Nanobody variants against a DUF3168 domain-containing protein from Sphingobium

Target, the Sphingobium DUF3168 domain-containing protein: MSAEVTVRAAAIAALREDTVLMDGLNGLFDGQPVRASVPYAVVGECLASDWGGKGLDGRELRLSISLHDAGETPGRLAMLLGRIEPVVQAADGGEGWRIVGVRLIRSRLVKARDRDGWQAVVDYRLRVVREG

Starting nanobody, numbered sequentially along the chain: QVQLVETGGGLVQPGGSLRLSCTASGFTVRDNFMNWVRQAPGKGLEWLSSIVPNTDFTLYADSVKGRFTISRDNAKNTLYLQMNSLQPDDTAVYFCAKAKVTKESNGYDYWGQGTQVTVSS

The two are predicted to dock like this:
Amino acid sequence: MSAEVTVRAAAIAALREDTVLMDGLNGLFDGQPVRASVPYAVVGECLASDWGGKGLDGRELRLSISLHDAGETPGRLAMLLGRIEPVVQAADGGEGWRIVGVRLIRSRLVKARDRDGWQAVVDYRLRVVREG
Amino acid sequence: QVQLVETGGGLVQPGGSLRLSCTASGFTVRDNFMNWVRQAPGKGLEWLSSIVPNTDFTLYADSVKGRFTISRDNAKNTLYLQMNSLQPDDTAVYFCAKAKVTKESNGYDYWGQGTQVTVSS
Repeated sequence: MSAEVTVRAAAIAALREDTVLMDGLNGLFDGQPVRASVPYAVVGECLASDWGGKGLDGRELRLSISLHDAGETPGRLAMLLGRIEPVVQAADGGEGWRIVGVRLIRSRLVKARDRDGWQAVVDYRLRVVREG
Repeated sequence: QVQLVETGGGLVQPGGSLRLSCTASGFTVRDNFMNWVRQAPGKGLEWLSSIVPNTDFTLYADSVKGRFTISRDNAKNTLYLQMNSLQPDDTAVYFCAKAKVTKESNGYDYWGQGTQVTVSS
């Protein structure tokens, strides 16, 4: 199975298993939901490219997670992202893949189009090698 | 009694640097969501940065990412904002703010009086 499918699924499972994170969210969704109550998280695209040198069967993945909230401050988003960070940093790769590196490569916070909305997007770079 | 006091503002030339400090009393900076917010002349409040309680996790607005760094010194109960590559559009009053963040609440509950930063030739 491809790295991006396997590792993305493992990341979703790891996030859903973190009880402190899940108690802070009204939902964590695999792709965009039709409707959801804030605060909620969306695990977005996981893009893959080849990585490594000769003899290394590796992939470089970009995993996007977005968070959505309302209110005066991005504080709930900041708390939730702080909880997501260690889960992603510690993620395993699932069947057939081993994560050898995780790096936050982009963090962006924007006020949503309405006056009370907040959105954060974080992109993680994961470097993985085939196991077996 | 909760109090936040900002210092370190002033006049600086474009491209310059400043470090703002925010000393807290009545609560522990480490245990709370701490924020830097600014208000430019004639504008609304603009959130700049947050630091997550009991972690090193930080978040930045796109307008300041790569130029500003939030940090804290838990021994001094002080929040910092290191501001580099300052431009005239950074001219504003800068506030340190504590947020009350729960499943039911997401707002600022305490503010400092602010410190003026002016970036001008």

Every structure and every effect on binding described here was computed, not measured.

1. When the swap of Tyr108 to Glu was introduced into CDR3 of the starting nanobody, predicted binding declined sharply. The tyrosine had rested against target Thr73, whereas the mutant could not be placed reliably on the target. Loss of the ring, or a negative charge near target Glu72, may have been responsible.

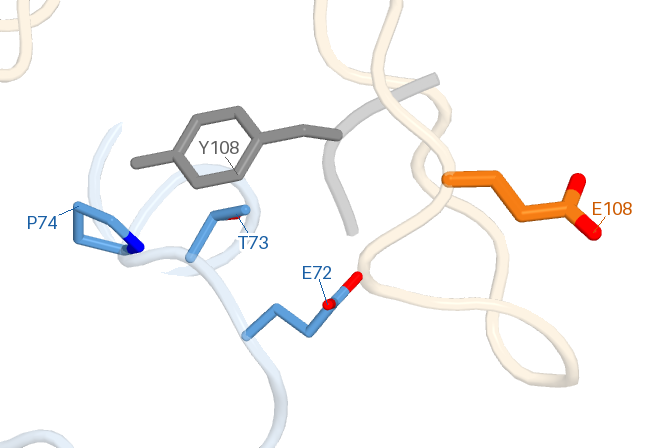
Binder Tyr108 (old side chain, gray) to Glu (new, orange), overlaid on the earlier pose, with target Glu72, Thr73 and Pro74 (blue). Only one of the repeated predictions is pictured each time, with dashes for its possible hydrogen bonds; only those that persist from model to model count as bonds in the text.

2. Carrying Ser50 to Asp and Lys103 to Arg, the nanobody was predicted to bind more strongly than the starting design. In CDR2, Asp50 only grazed the target around Pro74 and Ala78, much as serine had. In CDR3, Arg103 kept the lysine's hydrogen bonds to target Asp23, Asn26 and Arg76 but lost its contact with Gly24. Among other shifts, binder Tyr108 gained packing and a backbone hydrogen bond with target Glu72. Neither swap could be credited alone, and both were carried forward.

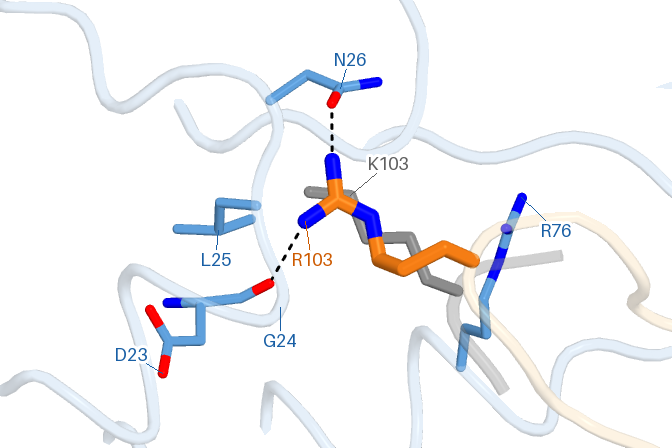
Binder Lys103 to Arg, with target Asp23, Gly24, Asn26 and Arg76.

3. The computed affinity conferred by Asp50 to Tyr and Thr102 to Tyr trailed far behind that of the best design so far. Asp50 had lightly touched target Pro74, Gly75 and Ala78, and the Thr102 backbone had hydrogen-bonded to target Arg76. No dependable complex emerged for the mutant. Either large ring may have crowded the start of the target helix.

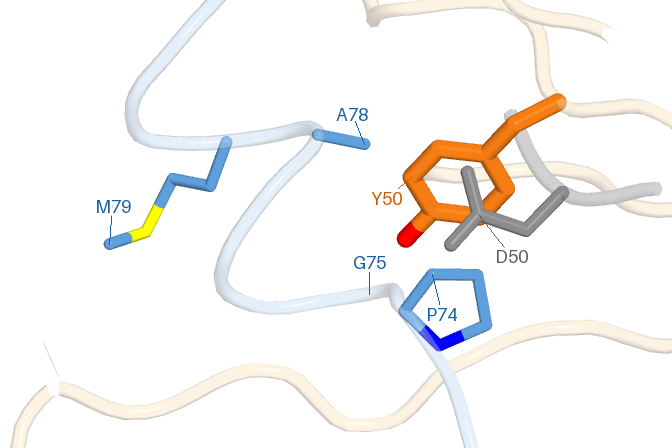
Binder Asp50 to Tyr, with target Pro74, Gly75, Ala78 and Met79.

4. Against the best design so far, the mutant with Val52 to Ile and Phe57 to His lost heavily on predicted affinity. These CDR2 residues had covered one face of the target helix, Val52 meeting its Ala78 and Met79, and Phe57 its Ala78, Leu81 and Gly82. The new binding mode was uncertain, but extra bulk at 52 or a more polar ring at 57 could have matched this nonpolar surface poorly.

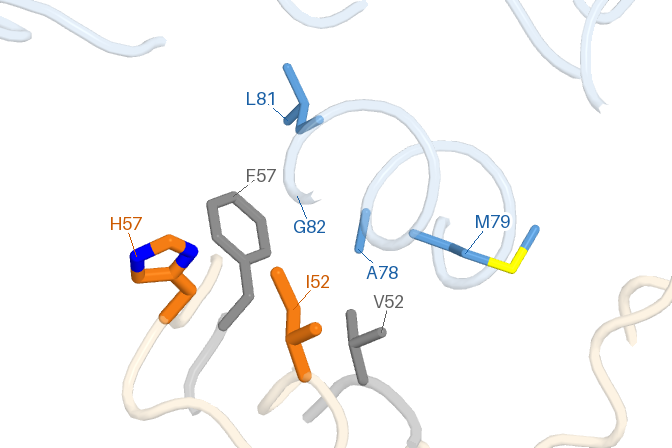
Binder Val52 to Ile and Phe57 to His, with target Ala78, Met79, Leu81 and Gly82.

5. With Phe33 to Tyr and Glu104 to Asp engineered in, the nanobody was modelled as a much looser partner. Phe33, in CDR1, had lain against target Gly75 and Met79, while Glu104 had only brushed target Arg76. The mutant had no convincing pose. A hydroxyl in a nonpolar contact was a plausible cost, although the shorter acid could also have mattered.

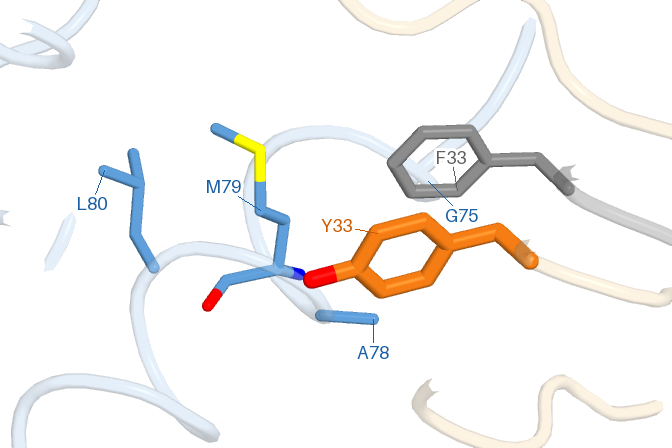
Binder Phe33 to Tyr, with target Gly75, Ala78, Met79 and Leu80.

6. When Gly107 to Asn was introduced into the best design so far, predicted binding fell steeply. The glycine had made only glancing contact with target Glu72 and Thr73, and the asparagine could not be located with confidence. The contacts did not explain so large a loss.

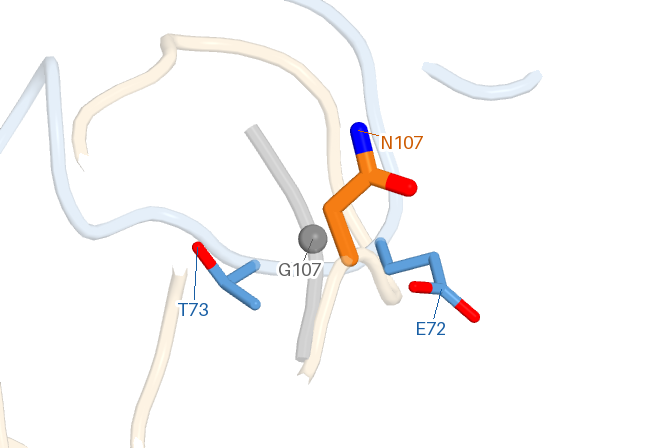
Binder Gly107 to Asn, overlaid on the earlier pose, with target Glu72 and Thr73.

7. Carrying Leu59 to Asp and Arg103 to Asn, the nanobody was expected to bind far more weakly than the best design so far. Leu59 had sat against target Ala78, Leu81 and Leu109, and Arg103 had reached target Asn26 and the backbone of Asp23. No reliable complex was obtained. A carboxylate on the hydrophobic patch and the shorter reach of asparagine were both possible causes.

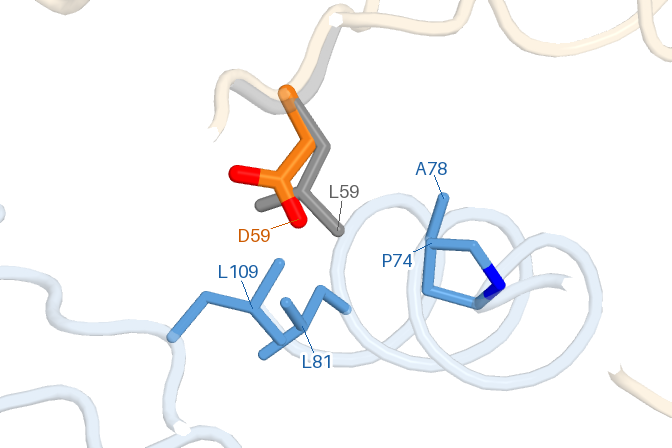
Binder Leu59 to Asp, overlaid on the earlier pose, with target Pro74, Ala78, Leu81 and Leu109.

8. The predicted affinity conferred by Phe57 to Asn and Thr102 to His fell far short of that of the best design so far. Phe57 had covered target Ala78, Leu81 and Gly82, and Thr102 had bonded through its backbone to target Arg76. The mutant's placement was unresolved. A small amide probably replaced the ring poorly, but its effect could not be separated from that of the histidine.

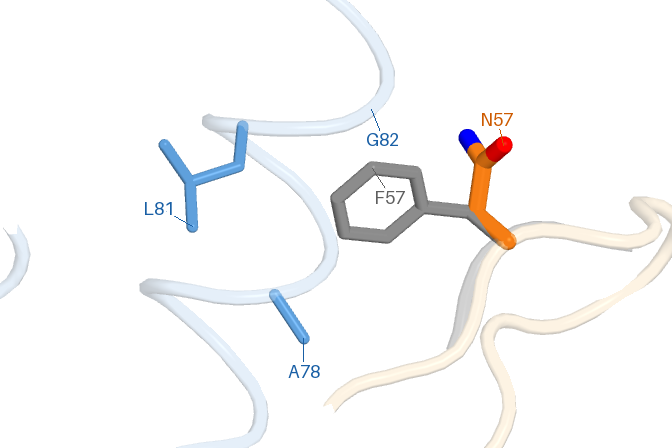
Binder Phe57 to Asn, overlaid on the earlier pose, with target Ala78, Leu81 and Gly82.

9. Against the best design so far, the mutant with Phe33 to Thr and Asn106 to Asp lost by a wide margin on computed affinity. Phe33 had contacted target Gly75 and Met79, while Asn106 had hydrogen-bonded to target Asp69, Ala70, Glu72 and Thr73. The new contacts could not be established. Threonine offered less nonpolar surface, and aspartate may have been repelled by target Asp69.

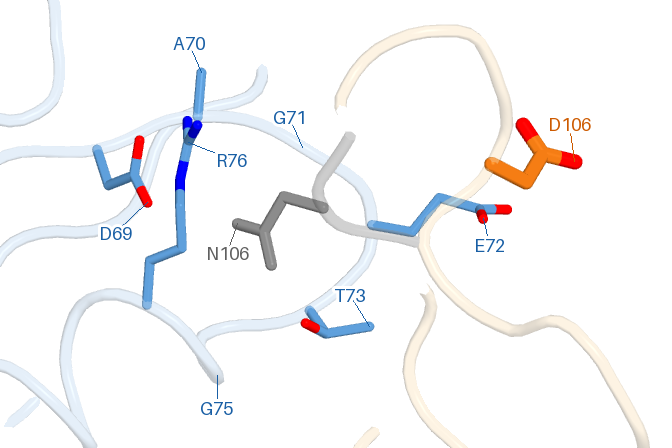
Binder Asn106 to Asp, overlaid on the earlier pose, with target Asp69, Ala70, Glu72, Thr73 and Arg76.

10. With Leu59 to Glu engineered in, the nanobody became a far looser partner in the prediction. Leucine's packing against target Ala78, Leu81 and Leu109 gave way to an ill-defined complex. Because this swap came alone, it supported the inference that an acid at binder position 59 suited the hydrophobic patch poorly.

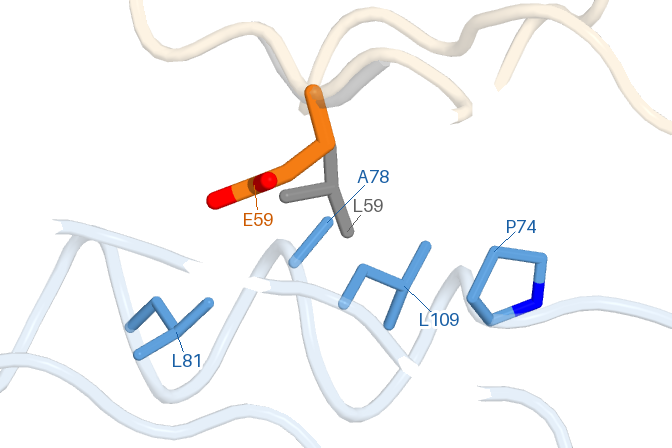
Binder Leu59 to Glu, overlaid on the earlier pose, with target Pro74, Ala78, Leu81 and Leu109.

11. When Thr102 to Ala was introduced into the best design so far, modelled binding declined greatly. The mutant lacked a trustworthy pose, although threonine's hydrogen bond to target Arg76 had used backbone atoms that alanine also has. The contacts thus left the loss unexplained; the branched side chain may have helped to shape CDR3.

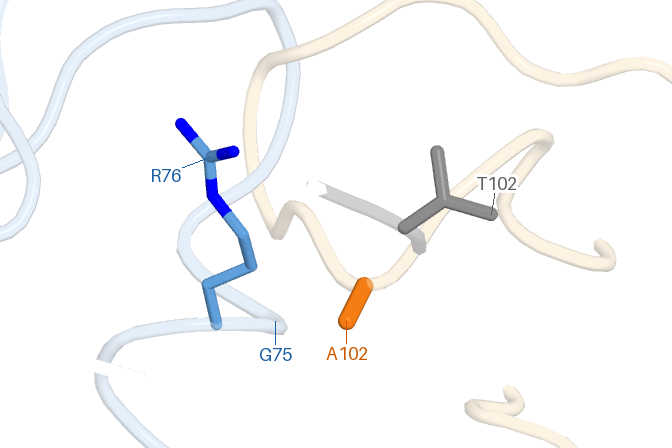
Binder Thr102 to Ala, overlaid on the earlier pose, with target Gly75 and Arg76.

12. Carrying Leu59 to Ile and Asn106 to Ile, the nanobody was predicted to be a much weaker binder than the best design so far. The first swap altered the shape facing target Ala78, Leu81 and Leu109, and the second removed the amide bonded to target Asp69, Ala70 and Thr73. No clear binding mode remained. Isoleucine, which branches close to the backbone, may have fitted badly at either site.

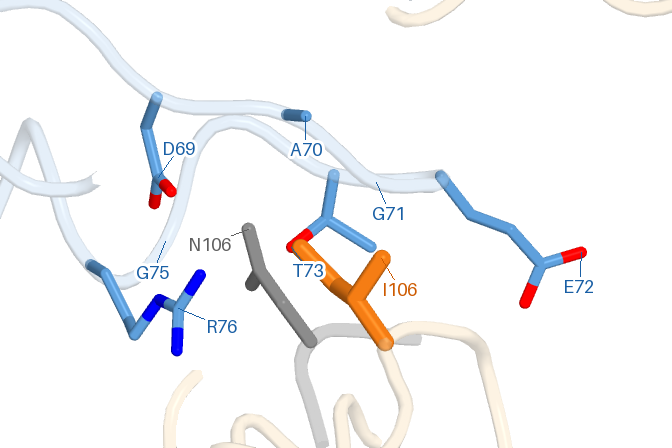
Binder Asn106 to Ile, overlaid on the earlier pose, with target Asp69, Ala70, Glu72, Thr73 and Arg76.

13. The predicted affinity conferred by Asp50 to Leu and Gly107 to Arg exceeded that of the best design so far. Both old residues had scarcely met the target. Leu50 now nestled against target Pro74 and Ala78, and Arg107 lay against target Glu72, although binder Asn106 lost a backbone-to-backbone hydrogen bond with target Thr73. Better nonpolar packing, a positive charge beside an acid, or both could have accounted for the gain. The two swaps were kept.

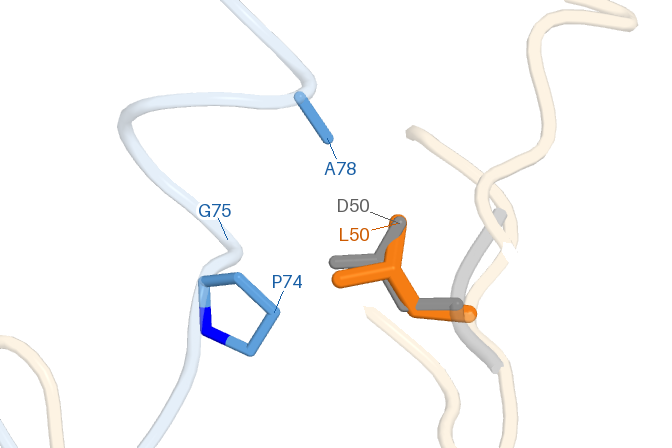
Binder Asp50 to Leu, with target Pro74, Gly75 and Ala78.

14. Against the best design so far, the Asn106 to Val mutant won on predicted affinity. Valine gave up the side-chain hydrogen bonds to target Asp69, Ala70 and Thr73, kept the backbone bond with Glu72, and rested against Thr73 and Arg76. Binder Asn35 gained a hydrogen bond to target Thr73, Leu50 replaced Val101 in contact with target Gly75, and Arg103 lost its bond to target Asn26. Polar groups must shed water to bind, so the amide's bonds may have been worth less than a compact nonpolar fit. Val106 was carried forward.

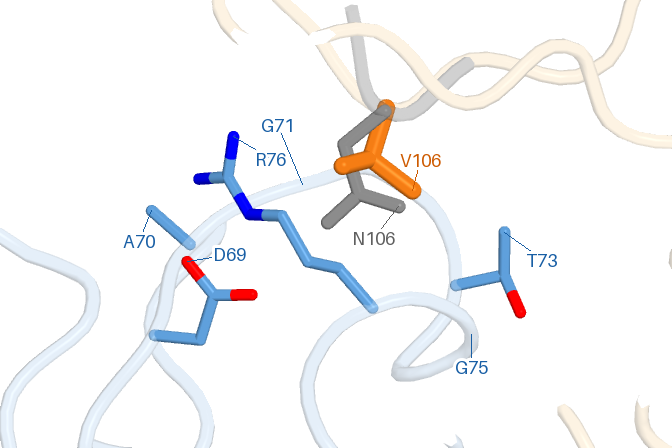
Binder Asn106 to Val, with target Asp69, Ala70, Thr73 and Arg76.

15. With Leu50 to Ser and Val106 to Asn engineered in, the nanobody was computed to be a much looser partner than the best design so far. Leucine had covered target Pro74, Gly75 and Ala78, but serine only skimmed Pro74. Asn106 recovered its bonds to target Asp69, Ala70 and Thr73, while binder Asn35 lost its bond to that threonine. The restored polar network apparently failed to compensate, though the cost could not be divided between the swaps.

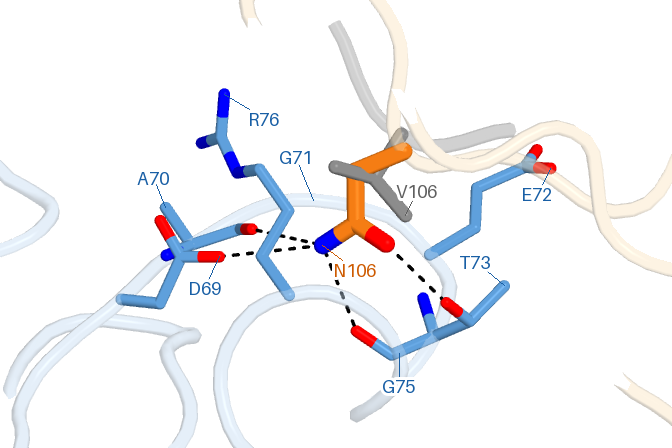
Binder Val106 to Asn, with target Asp69, Ala70, Glu72, Thr73 and Arg76.

16. When Val106 to Leu was introduced into the best design so far, predicted binding dropped sharply. Valine had fitted against target Thr73 and Arg76 with its backbone bonded to Glu72, whereas the leucine mutant had no well-defined pose. Together with the isoleucine in mutant 12, this suggested that the site had little room for a larger hydrophobic residue.

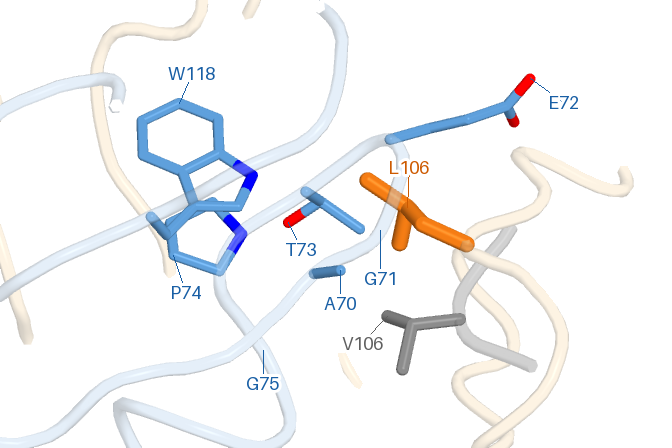
Binder Val106 to Leu, overlaid on the earlier pose, with target Ala70, Glu72, Thr73, Pro74 and Trp118.

Mutant 14 was the best design overall, with predicted binding far better than that of the start. Its net swaps were Ser50 to Leu, Lys103 to Arg, Asn106 to Val and Gly107 to Arg.

Final nanobody: QVQLVETGGGLVQPGGSLRLSCTASGFTVRDNFMNWVRQAPGKGLEWLSLIVPNTDFTLYADSVKGRFTISRDNAKNTLYLQMNSLQPDDTAVYFCAKAKVTRESVRYDYWGQGTQVTVSS

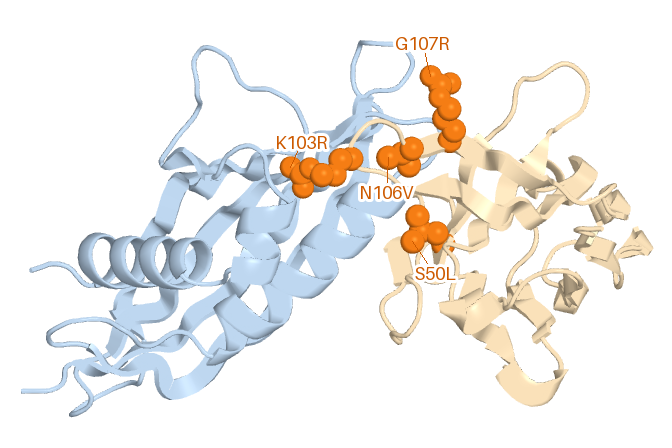
The final complex, with the target pale blue, the nanobody pale orange and the side chains that differ from the start as orange spheres.

The predictions favored a nonpolar cover over target Pro74 and the helix that follows it. Binder Phe33, Leu50, Val52, Phe57 and Leu59 supplied this cover, and framework Trp47 extended it over target Leu109 and Trp118. Binder Asn35 and Lys65 added hydrogen bonds to target Thr73 and the backbone of target Ser107, respectively.

In CDR3, they favored a compact valine at 106 against target Thr73 and Arg76, a tyrosine ring at 108 over target Glu72 and Thr73, and threonine at 102, whose backbone bonded to target Arg76. Long, basic side chains at 103 and 107 met the target's Asp23 backbone and Glu72, although each arginine arrived alongside another swap.

Single swaps argued against glutamate at binder positions 59 and 108, alanine at 102, leucine at 106 and asparagine at 107. Paired swaps argued less directly against more polar residues at 33 and 57 and against rings at 50 and 102. Overall, the predictions favored nonpolar side chains of closely matched size, even at the expense of some hydrogen bonds.